The target is an ABM domain-containing protein from Mucilaginibacter: MTLYEFEALNLNEKADAVWRGAFLADREEDGRRIQLYSLPGCYVEVFYDTEANKIVEFRAFSNTQRLAPYLAQINFI

The starting binder is an antibody Fv: VH: QVQLQESGPGLVKPSQTLSLTCSFSGFSLSTRDQAVGWIRQPSGKGLEWLAHISYEDRTRYNPSLKSRLTISKDTSKNQVSLKITSVTAADTAVYFCAHNHVPFTFFDYWGQGTLVTVSS VL: DIQMTQSTSSLSASVGDRVTITCRASQSIDGFLNWYQQKPGKAVKLLIYYTSNLYSGVPSRFSGSGSGTDYTLTISSLQQEDFATYFCQQSSGSSWTFGQGTKLEIK

The site spans a helical stretch from Asn12 to Arg20 and a set of strands carrying Phe23, Asp26, Arg33, Gln35, Tyr37, Tyr48 and Ile55. In the starting design, CDR-H3 reaches from Trp19 on the helix across to the strands. VL lies mainly along the helix, while CDR-H1 and CDR-H2 meet the charged patch around Asp26 and Arg33 and the loop at Thr50.

Binder residues are marked VH or VL, and unmarked residues belong to the target. Numbering runs sequentially along each chain and follows no antibody scheme. All structures and binding effects here are predicted by computation, not measured in a laboratory. Each variant is built on the baseline, meaning the best design so far, and compared with it.

The first variant is VH R32K+F106L with VL G93R, and its predicted effect on affinity is detrimental. In the baseline, VH Arg32 forms a salt bridge with Asp26, VH Phe106 rests against Trp19, and VL Gly93 grazes Ala52. The variant cannot be placed reliably on the target, so its contacts are unknown. Lysine keeps the positive charge, which suggests looking to the lost aromatic ring or the bulky new arginine, but the three changes cannot be separated.

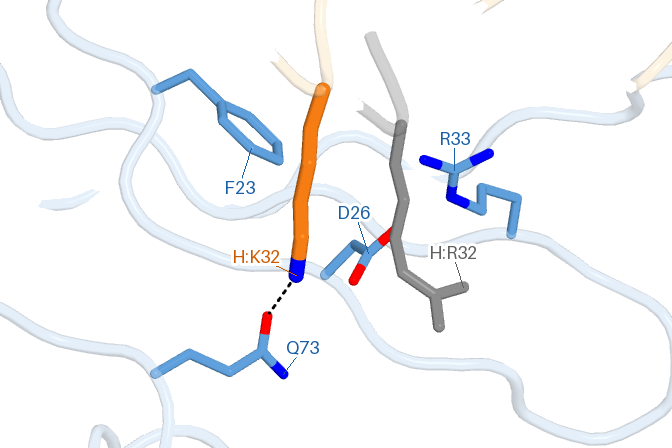
VH R32K is shown near Phe23, Asp26 and Arg33, with the old side chain gray, the new one orange and target residues blue. These views use one predicted model apiece and draw its polar contacts as dashes; a bond that most other predictions lack is treated as absent in the text.

The predicted affinity of the VH F104V + VL N53H variant comes out behind the baseline. VH Phe104 normally lies against Val18 and Trp19, and VL Asn53 against Asp16, so both changes fall on the helix. No dependable pose emerges. Valine is hydrophobic but much shorter than phenylalanine and may leave that surface uncovered, although the histidine could also contribute.

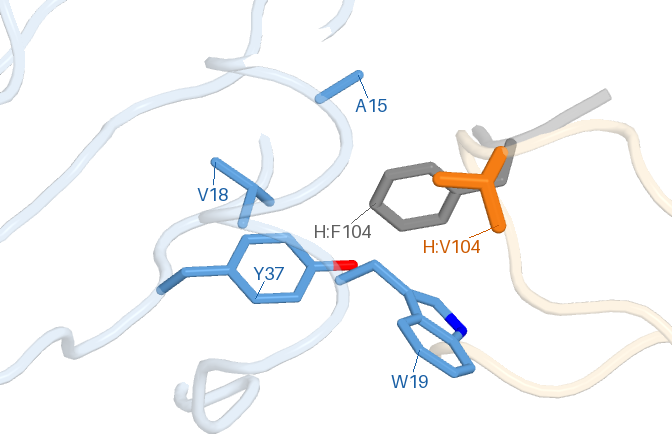
VH F104V is shown with Ala15, Val18, Trp19 and Tyr37.

Next is VH R32D+D33W with VL Y50Q, and computed affinity for the target worsens. The changes put a negative charge where VH Arg32 pairs with Asp26, enlarge the residue touching Phe23, and remove the VL Tyr50 ring from Asn12 and Ala15. Repulsion from Asp26 is a plausible cost, but the variant's placement is too uncertain to confirm it.

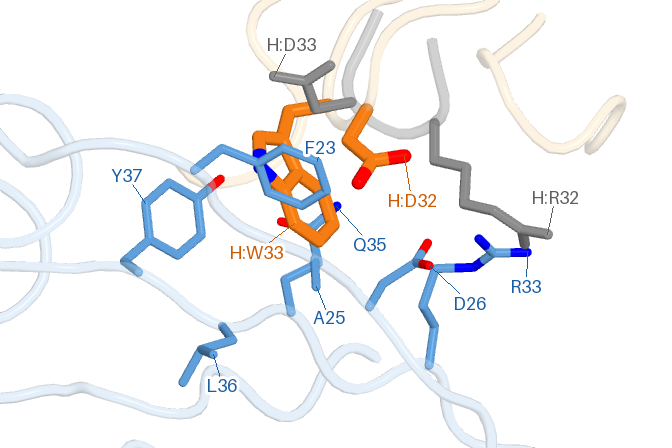
VH R32D+D33W is laid onto the baseline pose near Phe23, Asp26, Arg33 and Tyr37.

Then comes VH H101L+V102Y+P103N versus the baseline: the variant is predicted to bind more weakly. In the baseline, VH His101 touches Trp19 and hydrogen bonds to Tyr37. VH Val102 bonds through its backbone to Gln35 and leans on Tyr48, and VH Pro103 fits against Gln35, Tyr48 and Ile55. The variant has no reliable pose. Losing the rigid proline while enlarging its neighbour may disturb the loop shape that supports these contacts.

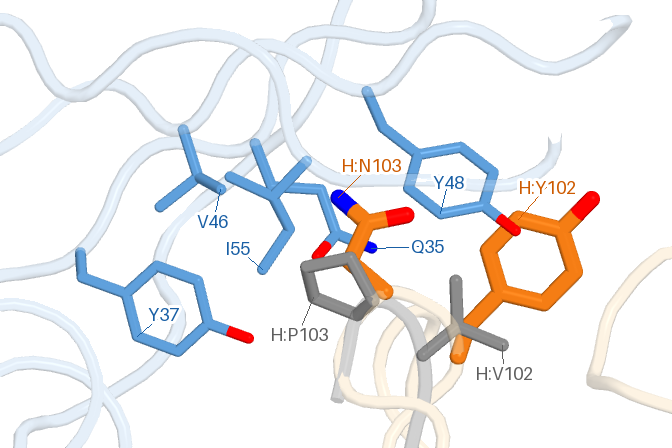
VH V102Y+P103N is shown among Gln35, Tyr37, Val46, Tyr48 and Ile55.

The modelled complex between the target and the VH H101R variant is tighter than that of the baseline. Arginine keeps the packing on Trp19 and trades histidine's hydrogen bond to Tyr37 for one to the Trp19 backbone. Its long side chain probably suits this spot because it can lie along the indole ring and still reach a carbonyl.

Elsewhere, VH Asp108 and VL Tyr55 join the packing around Trp19, and the VH Arg32 backbone bonds to Arg33. VL Phe32 leaves Leu11, and VL Ser94 leaves Ala52. VH H101R is carried forward.

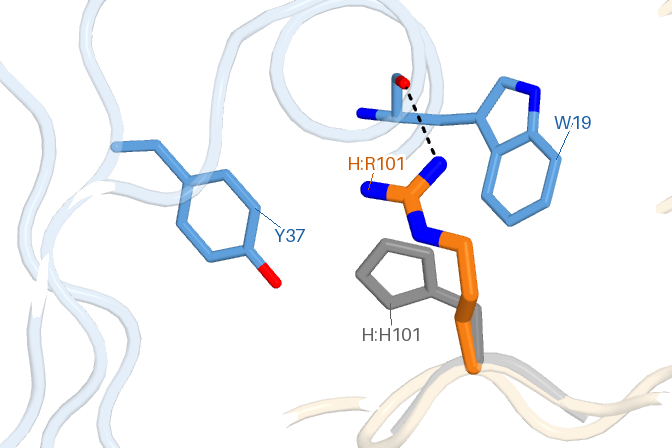
VH H101R is shown beside Trp19 and Tyr37.

According to the prediction, the VL W96A variant binds the target about as well as the baseline. VL Trp96 lies against the target's Asn53, whereas alanine makes no lasting contact. Meanwhile, the VH Val102 backbone and the VH Phe104 ring engage Tyr37, and VL Phe32 returns to Leu11. Either the tryptophan contributes little or these adjustments offset its loss. The change is not kept.

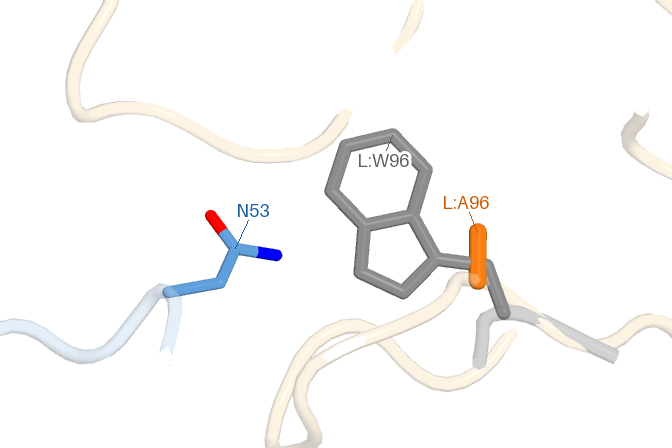
VL W96A is shown with the target's Asn53.

The expected effect of VL Y49L+Y55Q on affinity is beneficial. At framework position VL 49, leucine gives up tyrosine's hydrogen bond to Asp16 but still packs against Asp16 and Trp19. VL Gln55 only brushes Trp19, where the tyrosine sat against it. VH Phe104 gains Tyr37 and VL Phe32 gains Leu11, while VL Tyr50 loses a backbone hydrogen bond to Asn12 and VL Trp96 leaves the target's Asn53.

The contacts do not readily explain the gain, though removing two large rings may let the helix settle more comfortably. Both changes enter the baseline, and the credit belongs to the pair.

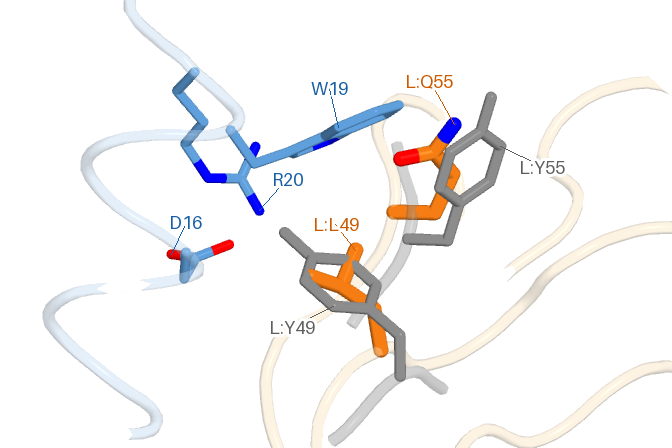
VL Y49L+Y55Q is shown with Asp16, Trp19 and Arg20.

Set against the baseline, the computed affinity of the VH E56M variant comes out about even. VH Glu56 forms a salt bridge with Arg33 in the starting design, but has no persistent partner in the current baseline. Methionine finds none either, which probably explains why removing the charge matters so little. The baseline stays as it is.

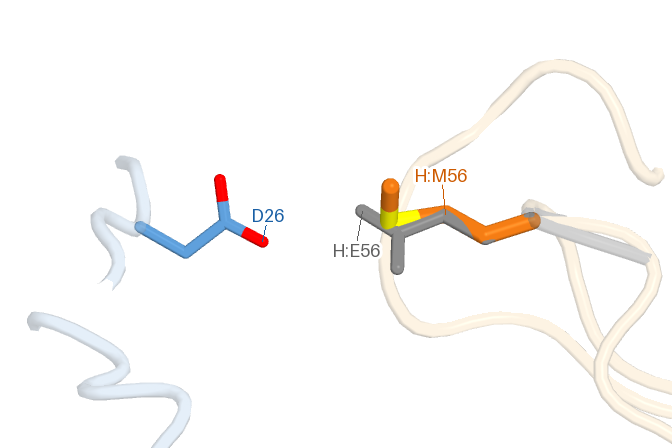
VH E56M is shown with Asp26.

With VH D33E, predicted affinity for the target is roughly maintained. Glutamate keeps the charge and the contact with Phe23, so the extra methylene appears to be tolerated. The VH Arg32 backbone bond to Arg33, the VH Arg60 bond to Tyr48 and the packing of VH Pro103 on Gln35 all drop away without an evident penalty. VH Asp33 is retained.

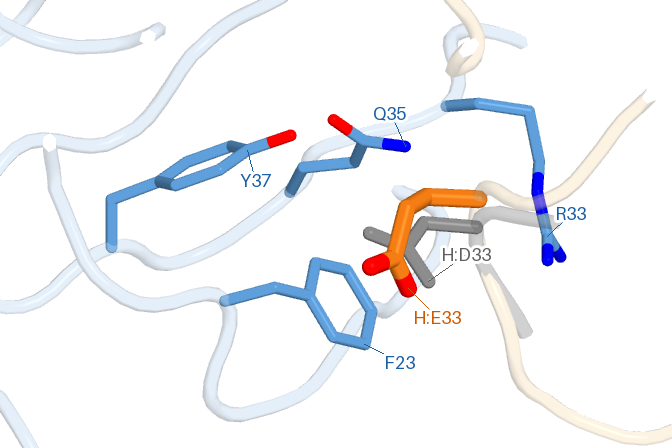
VH D33E is shown near Phe23, Arg33, Gln35 and Tyr37.

Now take VH V102D+F106Y with VL G31S versus the baseline: the variant is predicted to bind far more weakly. It yields no trustworthy pose, leaving only the old contacts as a guide. VH Val102 sits against Tyr48, where a carboxylate would probably be costly to bury. The other changes add a hydroxyl to the ring beside Trp19 and a side chain where VL Gly31 skims Asn12, and either could add to the loss.

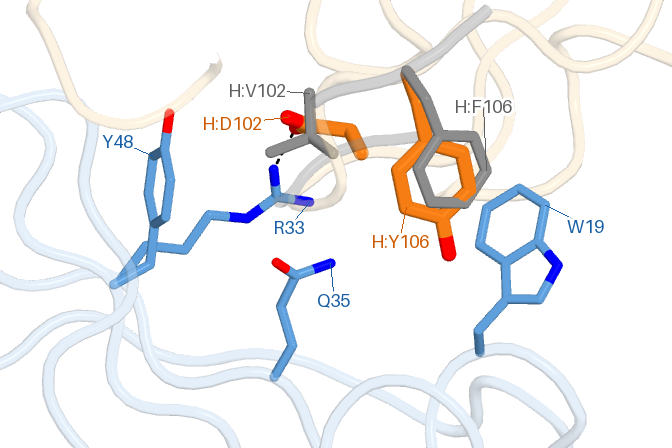
VH V102D+F106Y is shown with Trp19, Arg33, Gln35 and Tyr48.

For VH R101F+V102S with VL L49H, the modelled complex is much less tight than that of the baseline. VH Phe101 still meets Trp19, but its side chain cannot hydrogen bond to the backbone there. VH Ser102 makes only glancing contact with Gln35, Tyr37 and Tyr48, without valine's packing or backbone bond. VL His49 bonds to Asp16 but loses leucine's packing on Asp16 and Trp19.

Among other shifts, VH Asp108 leaves Trp19, VH Asp33 leaves Phe23, and VH Arg58 comes close to the like-charged Arg33. The contacts regained by VL Tyr50 and VL Trp96 apparently cannot make up for a looser hold on both helix and strands.

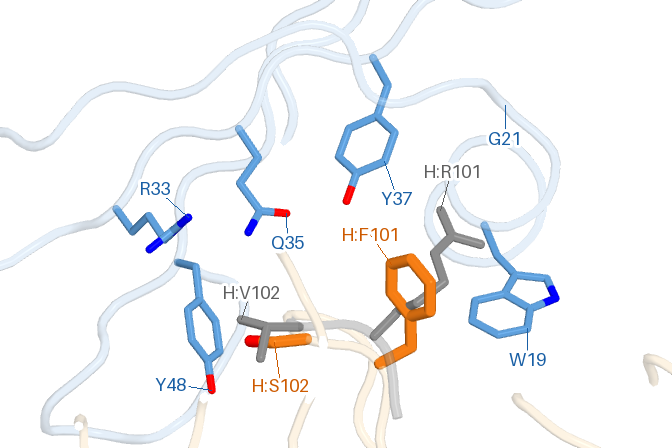
VH R101F+V102S is shown with Trp19, Gln35, Tyr37 and Tyr48.

According to the prediction, the VH F106I + VL N53L variant binds the target far worse than the baseline. Isoleucine still touches Trp19, and leucine keeps Asp16 while adding Asn12. VH Phe104 and VL Tyr50 gain contacts, whereas VH Pro103 loses Gln35 and VL Leu49 loses Asp16. These exchanges do not account for so large a drop. A flat ring may fit Trp19 better than a branched chain, or a polar amide may be a better neighbour for Asp16.

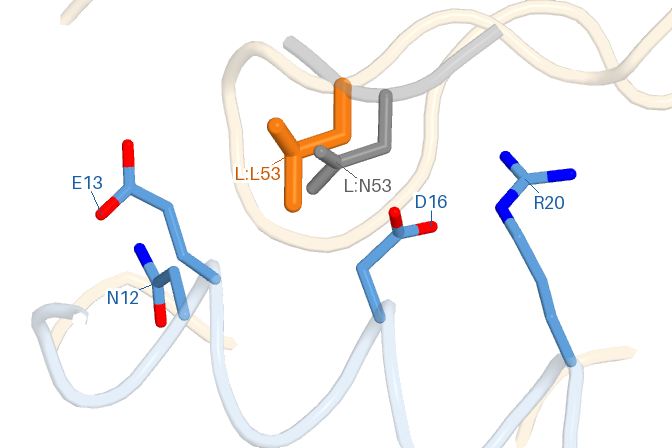
VL N53L is shown near Asn12, Glu13, Asp16 and Arg20.

The computed effect of VH R32G+E56M+R60Y on affinity is beneficial. VH Gly32 gives up the salt bridge to Asp26 and the backbone bond to Arg33, and scarcely reaches Phe23. VH Met56 now lies against Arg33. VH Tyr60 does what the arginine did, bonding to Tyr48 and the Thr50 backbone and resting on the target's Asn53. VH Asp33 gains packing and a hydrogen bond with Tyr37, while VH Pro103 loses Gln35.

Less positive charge around Arg33 may help, and glycine may let CDR-H1 bring VH Asp33 into place. VH E56M alone was neutral, so the gain seems to need at least one of its companions. All three changes are carried forward.

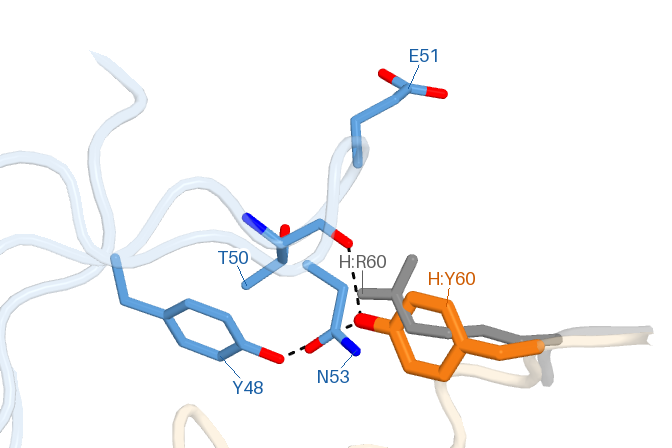
VH R60Y is shown with the target's Tyr48, Thr50, Glu51 and Asn53.

The predicted affinity of the variant combining VH D33W with VL D30Y+L49M comes out far behind the baseline. VH Trp33 spreads over Phe23, Asp26, Arg33, Gln35 and Tyr48 and hydrogen bonds to Asp26, but the link to Tyr37 is gone and the binder shifts on the target. VL Met49 keeps Trp19 and loses Asp16, while VL position 30 remains marginal to Asn12. The tryptophan may win its broad contact by displacing the rest of the interface, although it is not tested alone.

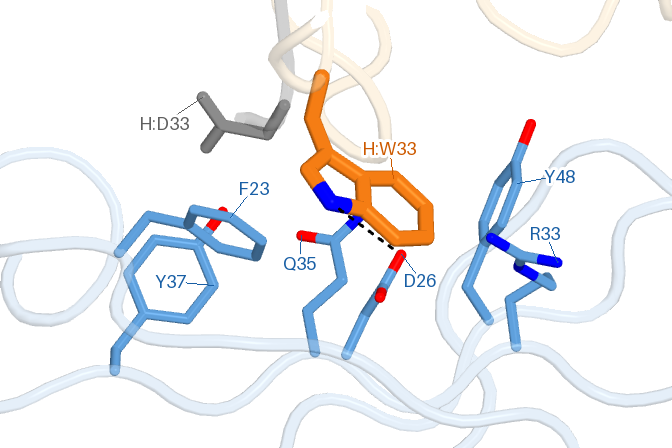
VH D33W is shown among Phe23, Asp26, Arg33, Gln35, Tyr37 and Tyr48.

With VH D33I + VL D30H, expected affinity for the target worsens sharply. No credible pose is obtained. Isoleucine's side chain cannot reproduce the hydrogen bond from VH Asp33 to Tyr37, which makes it the likelier cause, since VL Asp30 hardly reaches Asn12. However, this variant and the preceding one both replace VL Asp30, so a role for that residue remains possible.

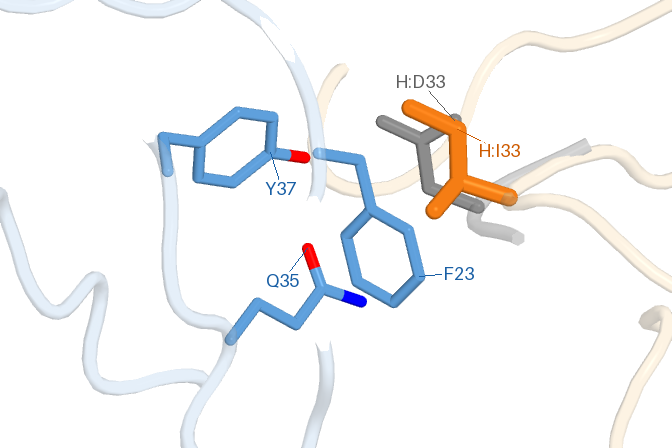
VH D33I is shown with Phe23, Gln35 and Tyr37.

The best design overall carries VH R32G+E56M+R60Y+H101R and VL Y49L+Y55Q, and is predicted to bind far better than the start: VH: QVQLQESGPGLVKPSQTLSLTCSFSGFSLSTGDQAVGWIRQPSGKGLEWLAHISYMDRTYYNPSLKSRLTISKDTSKNQVSLKITSVTAADTAVYFCAHNRVPFTFFDYWGQGTLVTVSS VL: DIQMTQSTSSLSASVGDRVTITCRASQSIDGFLNWYQQKPGKAVKLLILYTSNLQSGVPSRFSGSGSGTDYTLTISSLQQEDFATYFCQQSSGSSWTFGQGTKLEIK

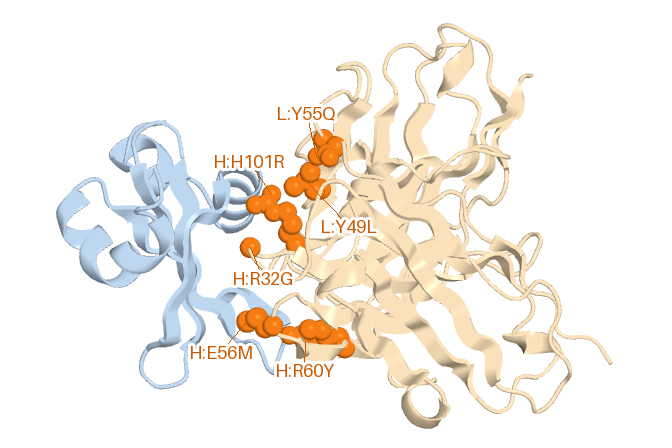
The whole final complex is shown with the target pale blue, the binder pale orange and the side chains that differ from the start as orange spheres.

The predictions favor a binder that surrounds Trp19. Arginine at VH 101, which combines packing with a hydrogen bond to the target's backbone, is the only change that improves predicted binding alone. VH Phe104, VH Phe106, VH Asp108 and VL Leu49 complete the cluster, with the leucine favored together with VL Gln55. Along the same helix, the best design keeps VL Tyr50 on Asn12 and Ala15, the polar VL Asn53 on Asp16, and a backbone bond from VL Leu54 to Arg20.

On the strands, the predictions favor compact nonpolar residues, VH Val102 and VH Pro103, over the Tyr48 and Ile55 surface, with a backbone bond to Gln35. An acidic side chain suits VH 33, beside Phe23 and Tyr37. VH Gly32, VH Met56 and VH Tyr60 are favored as a set, offering packing on Arg33 and hydrogen bonds to Tyr48 and Thr50. The starting salt bridges and the VL Trp96 contact appear dispensable.

The changes to avoid are aliphatic replacements for the CDR-H3 phenylalanines, nonpolar residues at VH 101, polar or bulky ones at VH 102, and hydrophobic ones at VH 33. Each of these cautions rests on variants with several changes, so it is less certain than the predicted preference for VH Arg101.